Side-chain replacements in a minibinder directed at a DUF3800 domain-containing protein

A surface that mixes charged and nonpolar groups poses a chemical problem: a binder must cover the nonpolar atoms while offering partners to any charges it shields from water. The site considered here, on a DUF3800 domain-containing protein from Streptosporangiaceae, presented such a mixture across helices, strands and loops. All structures and effects on binding described below came from computational prediction, and none was measured in a laboratory.

Target sequence, possibly a single domain of the protein: MKHAFVDESARGGYLICAVAIAPADLPASRRALRKLCKPGQQRIHMASESDSRRREILSMIDGIEVAAHVYQAELAKSAQRVVRDDCFRAAVPSLIAMGVSRLIIESCNQDRQDRLVIHEALSKADAHDLLVYGHDRPALEPLLWVPDALAWAYGKGGDWRRRTRGAIQGVIKV

Starting binder, 64 residues: MVELKKLAEDTYEIQKDGKPAAHIRDLNDEFFVLSVNKKGESTTDLVDRKDIKKVIKELMEKLK

Modelled complex:
């Protein structure tokens, strides 16, 4: 069984990145991620980092045993909450098929809507007993920094996207 | 049957009849992170390290 961590990017289009990892790898991955923080820094946030730091962060992520998948909206510039919902509707059955049993999403102002959409998707799949889902803050859960970094880099494109190819194993058009 | 399973060095799971009921993570010197599942949806709280054994015991008893 795997645990998944999710974040979004709206750079050049809307996507979510889901990062799946085995529970046995969680402690070492959290320790490695925390070492990236400067004194007083509570979380890594890719959009707020220099390019030199961004390269360092992606290099460290390459050393973590993760499987990431991108769910990308086909429609440009639809209302962001609508495309977000469509991404989760696609992601939920996909994550269940991969053996994900726990799904943690970066908390935002859409937490209630996320829960409604995920609950509905689980009900349609008759799989509500197989997946626990919720939200957490990046300051408390370093594993949320991984999808933040991968989503940023993939959405940015070019060389940044190429740096995600060790972690991103699939891109699903929504 | 209610069981406490160690998933990793810093991560534990309370299972009822093999299904996840709660998730516990060792956060730091002061706190654990506790997530309690209610019909698939989990809610997360910080629990003082000194209280975690009591909280786990009470939750497991409640789930029986």

A script chose the replacements, and each trial was compared with the parent sequence, meaning the best design at that point. Residues belong to the binder unless identified as the target's.

Trial 1 combined Glu9→Val with Thr11→Glu and was predicted to stabilize the complex greatly. In its loop, Val9 still rested against target Pro27 but gave up the salt bridge to target Arg31. On strand 2, Thr11 had only grazed target Leu26 and Arg30, whereas Glu11 packed against that leucine and formed salt bridges with target Arg30 and Arg102. The binder shifted, and Asp10 lost its pairing with target Arg30. A carboxylate between these arginines plausibly drove the gain, although it was not tested alone. Both replacements were kept.

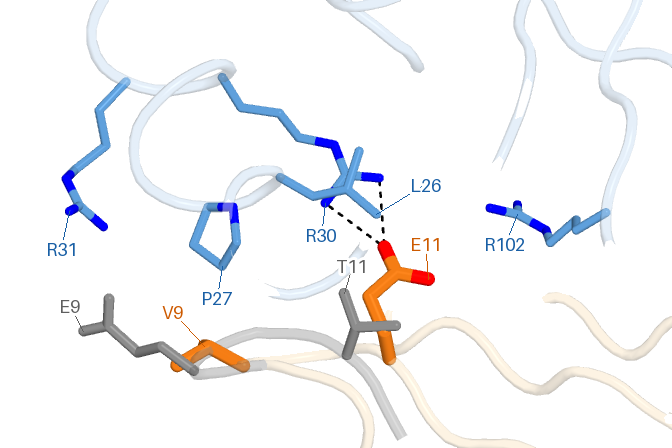
Thr11→Glu and Glu9→Val near target Leu26, Pro27, Arg30, Arg31 and Arg102, with old side chains gray, new ones orange and target residues blue. Here and below, any dashes link polar atoms that lie close in one sampled model; some don't hold up in repeat predictions, and the text doesn't count them.

In trial 2, Glu13→Val and Asn37→Val left predicted binding essentially unchanged. Position 13 lost a marginal contact with target Ser101. On strand 4, Asn37 had hydrogen-bonded to the backbone of target His128 and Leu131, while Val37 lay against target Val132 in a shifted pose. New packing may have offset the lost polar bonds. The parent sequence was retained.

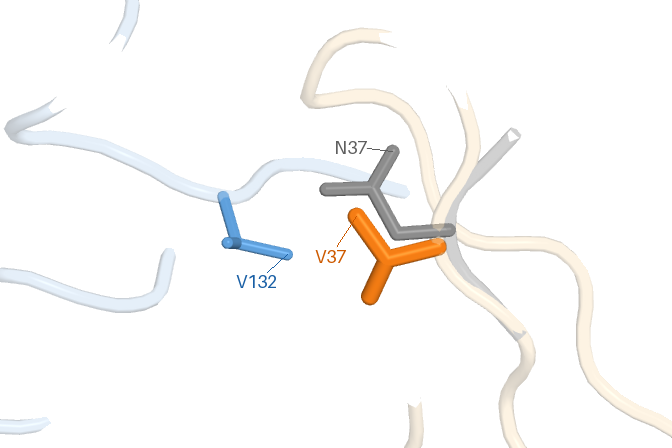
Asn37→Val beside target Val132, with the old binder superimposed on the new pose.

Trial 3 introduced Ala21→Leu and Leu27→Pro, and the predicted effect was strongly negative. Ala21, on strand 3, had lightly touched target Val132, and Leu27 had reached from a loop to target Leu140. The variant could not be placed reliably and was discarded. Crowding by leucine or a loop distorted by proline could have been responsible.

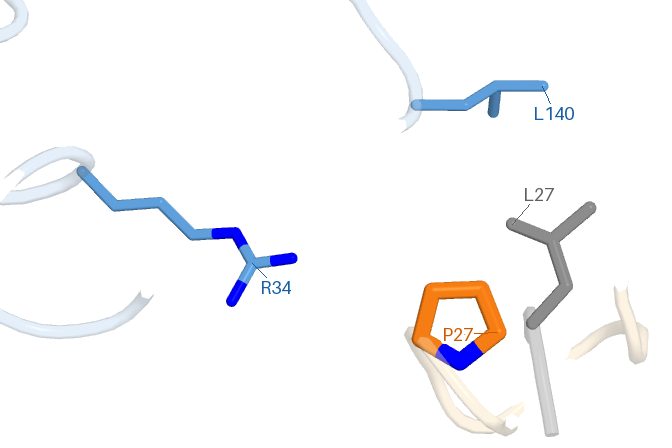
Leu27→Pro with target Arg34 and Leu140.

With Val9→Glu and Asn28→Asp, the trial 4 design was predicted to bind better. Restoring Glu9 recovered the salt bridge to target Arg31 while preserving contact with target Pro27. Loop residue 28 had no persistent target contact in either form. The recovered charge pair was the likelier cause, which also suggested that Glu11 had accounted for the gain in trial 1. This variant became the parent sequence.

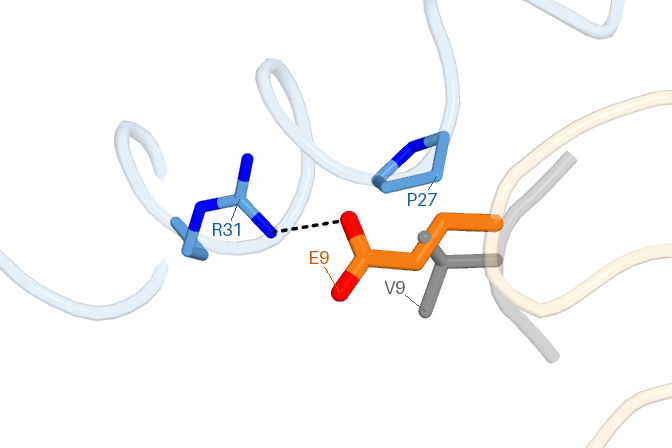
Val9→Glu with target Pro27 and Arg31.

Trial 5, comprising Glu30→Lys and Leu34→Ile on strand 4, was predicted to boost binding. Neither residue at position 30 engaged the target steadily, nor had Leu34, but Ile34 packed against target Val132 and Tyr133. Isoleucine branches close to the backbone and favors strands, which may have helped it fit against this target strand. Nearby contacts also rearranged, and a contribution from Lys30 could not be excluded. Both replacements were carried forward.

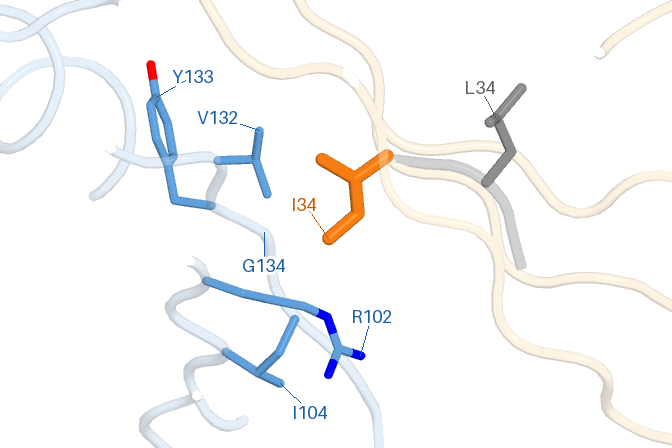
Leu34→Ile near target Ile104, Val132 and Tyr133, with the old binder superimposed on the new pose.

In trial 6, Ile34→Tyr and Gly40→Asn were predicted to destabilize the complex severely. No dependable pose emerged, and the pair was dropped. Tyrosine may have been too large for the space Ile34 occupied beside target Val132 and Tyr133. Gly40, on strand 5, had skirted target His119, His128 and Tyr133, where an added side chain might also have interfered.

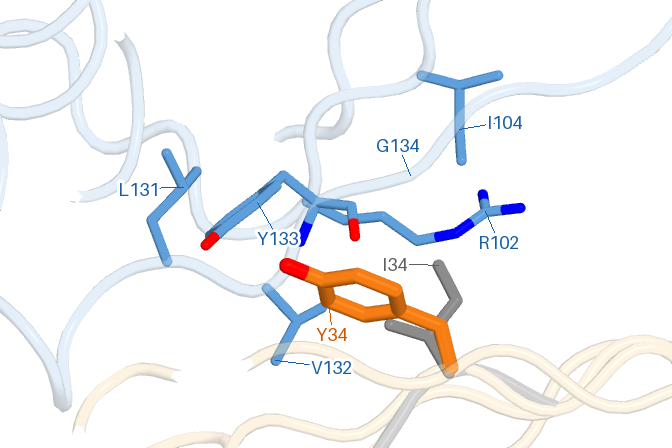
Ile34→Tyr overlaid on the parent pose near target Ile104, Val132 and Tyr133.

Trial 7 paired Arg25→Tyr with Glu41→Tyr and was predicted to diminish binding sharply. From strand 3, Arg25 had formed a salt bridge with target Glu141 and a hydrogen bond to the backbone of target Leu140, despite the like charges of target Arg30 and Arg34 nearby. Glu41 had leaned on target His119. The variant, which was not kept, had no well-defined placement, possibly because a neutral ring could not reproduce arginine's polar contacts.

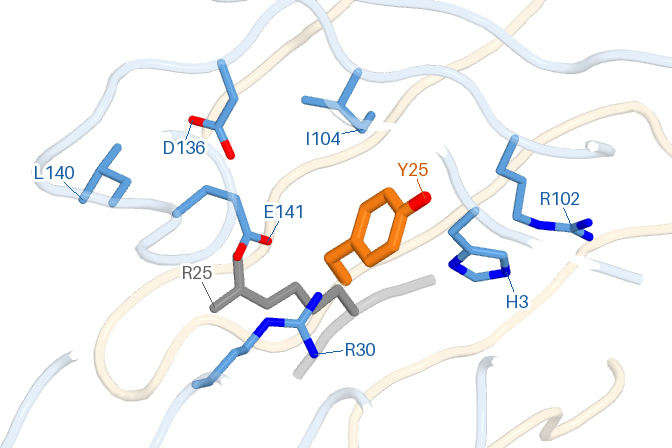
Arg25→Tyr among target Arg30, Asp136, Leu140 and Glu141.

For Ala8→Leu and Glu11→Arg in trial 8, the predicted effect was large and negative. Ala8, on strand 1, had sat against target Pro27, and Glu11 had paired with target Arg30 and Arg102. Reversing that charge probably turned attraction into repulsion, although the pose was too uncertain to show this. Neither replacement was adopted.

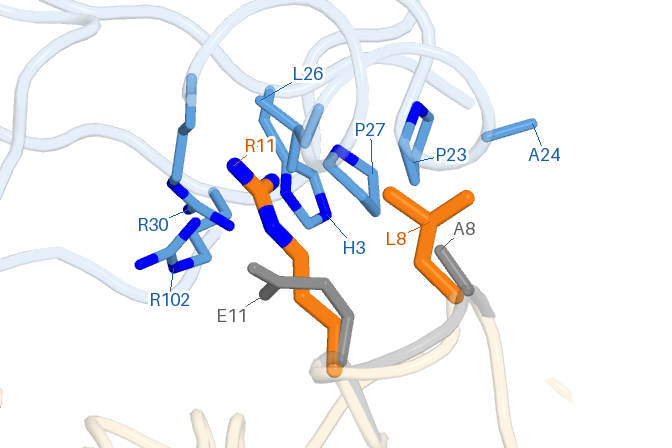
Glu11→Arg and Ala8→Leu overlaid on the parent pose near target Leu26, Pro27, Arg30 and Arg102.

The trial 9 variant, carrying Pro20→Leu and Ile34→Phe, was predicted to bind far worse. It lacked a trustworthy pose and was set aside. In the parent sequence, Pro20 on strand 3 had nestled against target Ser101, Asp129 and Leu130. The result again suggested that an aromatic ring at position 34 fitted poorly beside target Val132 and Tyr133, but loss of the rigid proline was an equally possible cause.

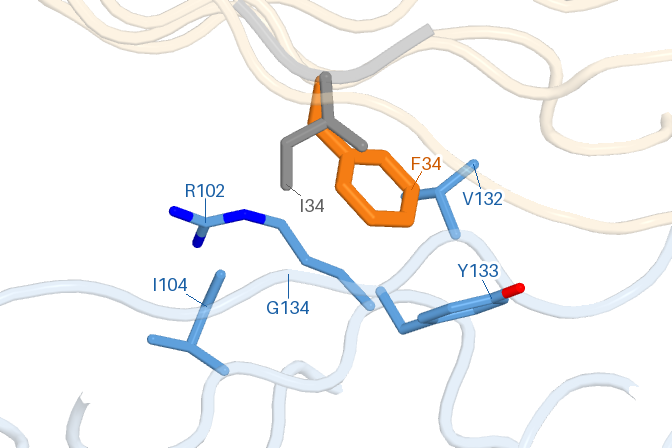
Ile34→Phe overlaid on the parent pose near target Ile104, Val132 and Tyr133.

Trial 10 tested Glu11→Tyr with Arg25→Glu, which together were predicted to destabilize the complex greatly. Tyrosine removed the charge that had complemented target Arg30 and Arg102, while Glu25 put an acid where arginine had paired with target Glu141. Either mismatch might explain why no reliable arrangement was found. The parent sequence stood.

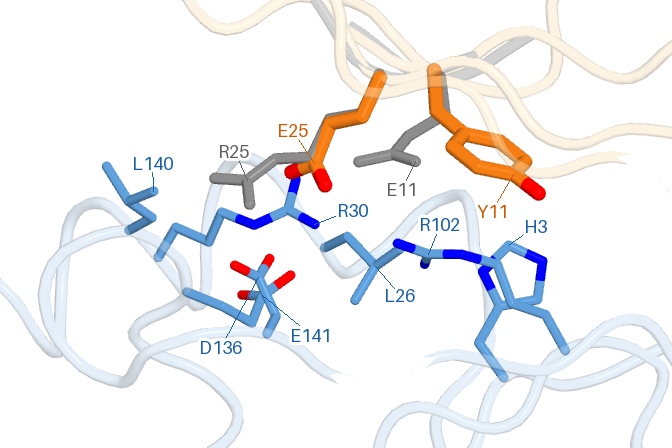
Arg25→Glu and Glu11→Tyr overlaid on the parent pose near target Arg30, Arg102, Asp136 and Glu141.

In trial 11, Ala8→Val and Ile34→Leu were predicted to diminish binding. Val8 touched target Pro23 as well as Pro27, and leucine at position 34 this time maintained the packing against target Val132 and Tyr133. However, Leu7 lost contact with target Pro23, and Glu11 lost both its packing against target Leu26 and its salt bridge to target Arg102. These indirect losses may have outweighed the added contact. The variant was rejected.

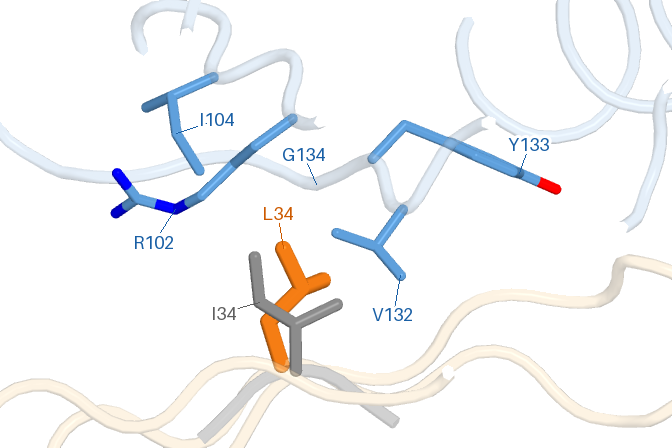
Ile34→Leu with target Arg102, Ile104, Val132, Tyr133 and Gly134.

Ala21→Trp and His23→Glu, both on strand 3, made up trial 12 and had a strongly negative predicted effect. The binder adopted a different pose, in which Trp21 found no lasting partner. His23 had lain against target Arg102, whereas Glu23 formed a salt bridge with target Arg30 but approached the like charge of target Glu141. The new pairing apparently could not compensate for the rearrangement, and neither replacement was kept.

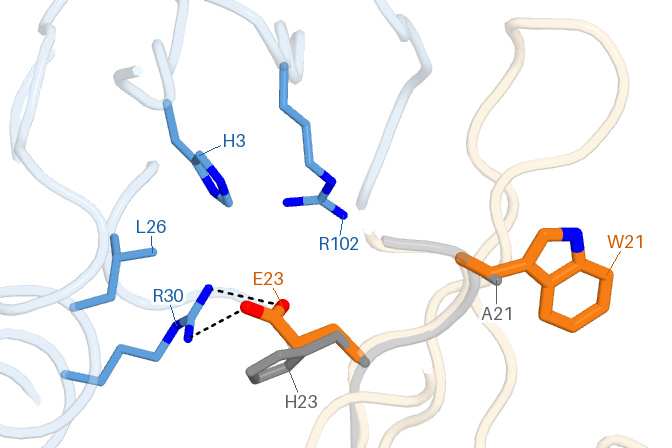
His23→Glu and Ala21→Trp near target Arg30 and Arg102, with the old binder superimposed on the new pose.

Trial 13 brought in Lys19→Leu and Val36→Tyr, giving a design predicted to bind much worse. Lys19, on strand 3, had packed along target Asp129 and Leu130 and formed a salt bridge with the aspartate. Val36, on strand 4, had met target Val132. Lost charge pairing and excess bulk were both plausible causes, but the variant's position remained unresolved. It was discarded.

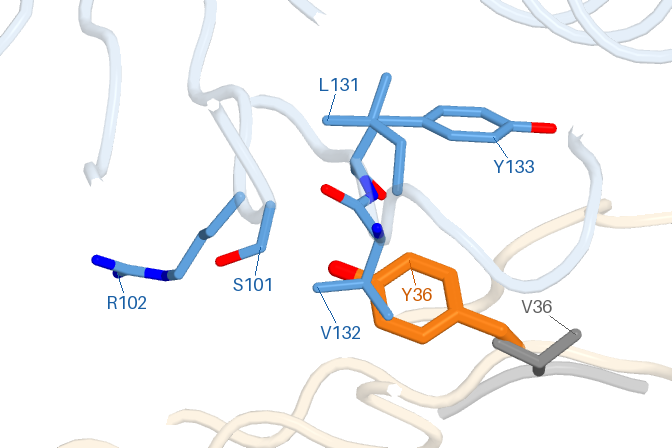
Val36→Tyr overlaid on the parent pose near target Arg102, Leu131 and Val132.

In trial 14, Ser42→Gln and Thr43→Lys on strand 5 were predicted to destabilize the complex markedly. The backbone of Ser42 had hydrogen-bonded with target Arg115 and Tyr133. Gln42 lacked those bonds, although it bonded to the backbone of target Leu131 and Tyr133 and packed against target Val132 and Tyr133. Lys43 lost threonine's faint contact with target Arg115. Disturbed pairing between binder and target strands was a possible cause, but the contacts did not readily explain so large an effect. The parent sequence was unchanged.

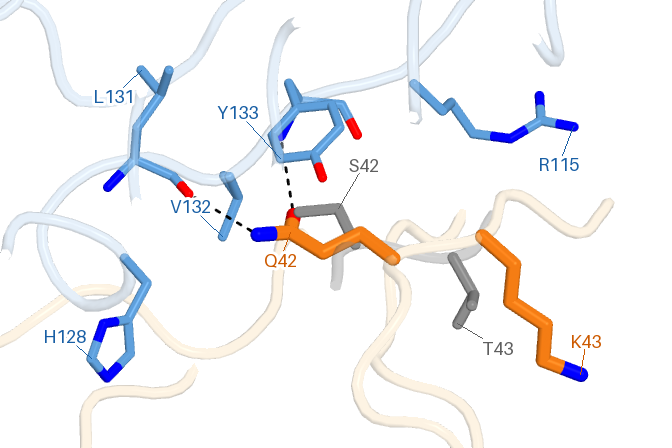
Ser42→Gln and Thr43→Lys with target Arg115, Leu131, Val132 and Tyr133.

Trial 15 joined Pro20→Lys to Thr44→His, and the predicted effect was heavily negative. A flexible, charged lysine may have been a poor substitute for the compact proline against target Ser101, Asp129 and Leu130. Thr44, on strand 5, had only brushed target Tyr133 and Gly134. The variant yielded no credible pose from which to judge either replacement and was not retained.

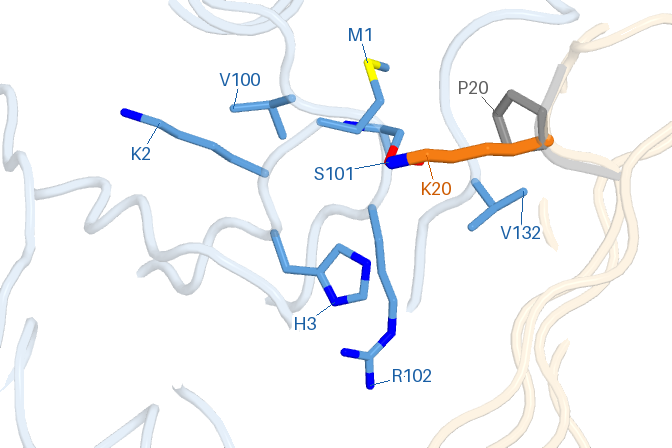
Pro20→Lys overlaid on the parent pose near target Ser101, Arg102 and Val132.

Arg25→His and Glu41→Asp, examined in trial 16, were predicted to diminish binding greatly. Histidine, shorter than arginine and mostly neutral, probably could not sustain the bonds to target Leu140 and Glu141, and aspartate might have fallen short of target His119. The bound geometry was uncertain, and the pair was dropped.

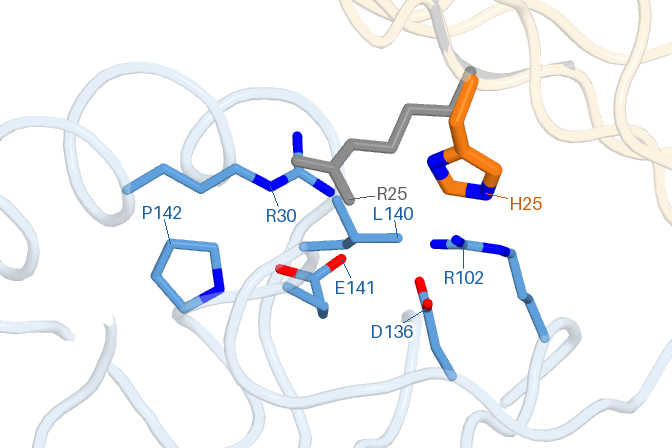
Arg25→His overlaid on the parent pose near target Arg30, Asp136, Leu140 and Glu141.

In trial 17, the design with Leu7→Trp and Arg25→Lys was predicted to bind far worse. Trp7, on strand 1, kept leucine's contact with target Pro23 and added target His3. Lys25 preserved the bonds to target Leu140 and Glu141 and gained a salt bridge to target Asp136, but no longer packed against target Arg30. Meanwhile, Glu9 lost its contacts with target Pro27 and Arg31, and Glu11 left target Leu26 and neared the like charge of target Glu141. The bulky tryptophan may have displaced this region, though lysine's role was not isolated. The variant was rejected.

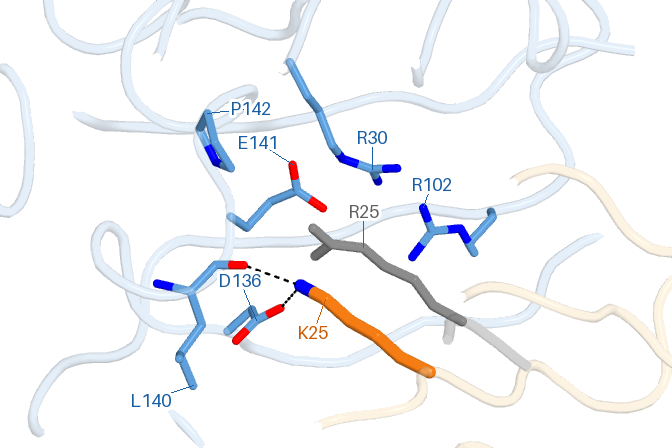
Arg25→Lys with target Arg30, Asp136, Leu140 and Glu141.

The best design overall was the one from trial 5, which had a confidently modelled interface and was predicted to bind far better than the starting binder. It carried Thr11→Glu, Asn28→Asp, Glu30→Lys and Leu34→Ile, position 9 having returned to glutamate.

Final binder: MVELKKLAEDEYEIQKDGKPAAHIRDLDDKFFVISVNKKGESTTDLVDRKDIKKVIKELMEKLK

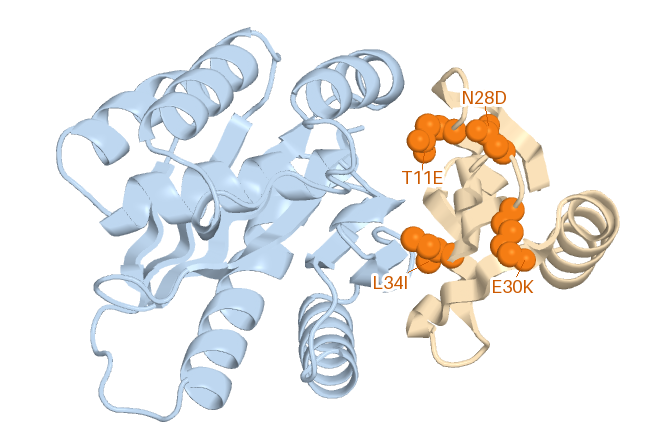
The final complex, with the target pale blue, the binder pale orange and side chains that differ from the start shown as orange spheres.

Taken together, the predictions favored acidic side chains facing the target's arginines, with Glu11 between target Arg30 and Arg102 and Glu9 beside target Arg31. They favored basic side chains opposite its acids, with Lys19 at target Asp129 and Arg25 at target Glu141. Along the target strand bearing Val132 and Tyr133, the preferred design offered compact, branched Ile34 and Val36 and backbone hydrogen bonds from a small Ser42. Leu7, Ala8, Pro20 and His23 supplied the surrounding packing.

Because replacements came in pairs, each positional preference remained an inference. With that limit, the predictions argued against removing or reversing the paired charges, exchanging Arg25 even for lysine, replacing Pro20, or placing aromatic rings at positions 21, 34 and 36. They also disfavored larger side chains on strand 1, where added packing was accompanied by the loss of existing salt bridges.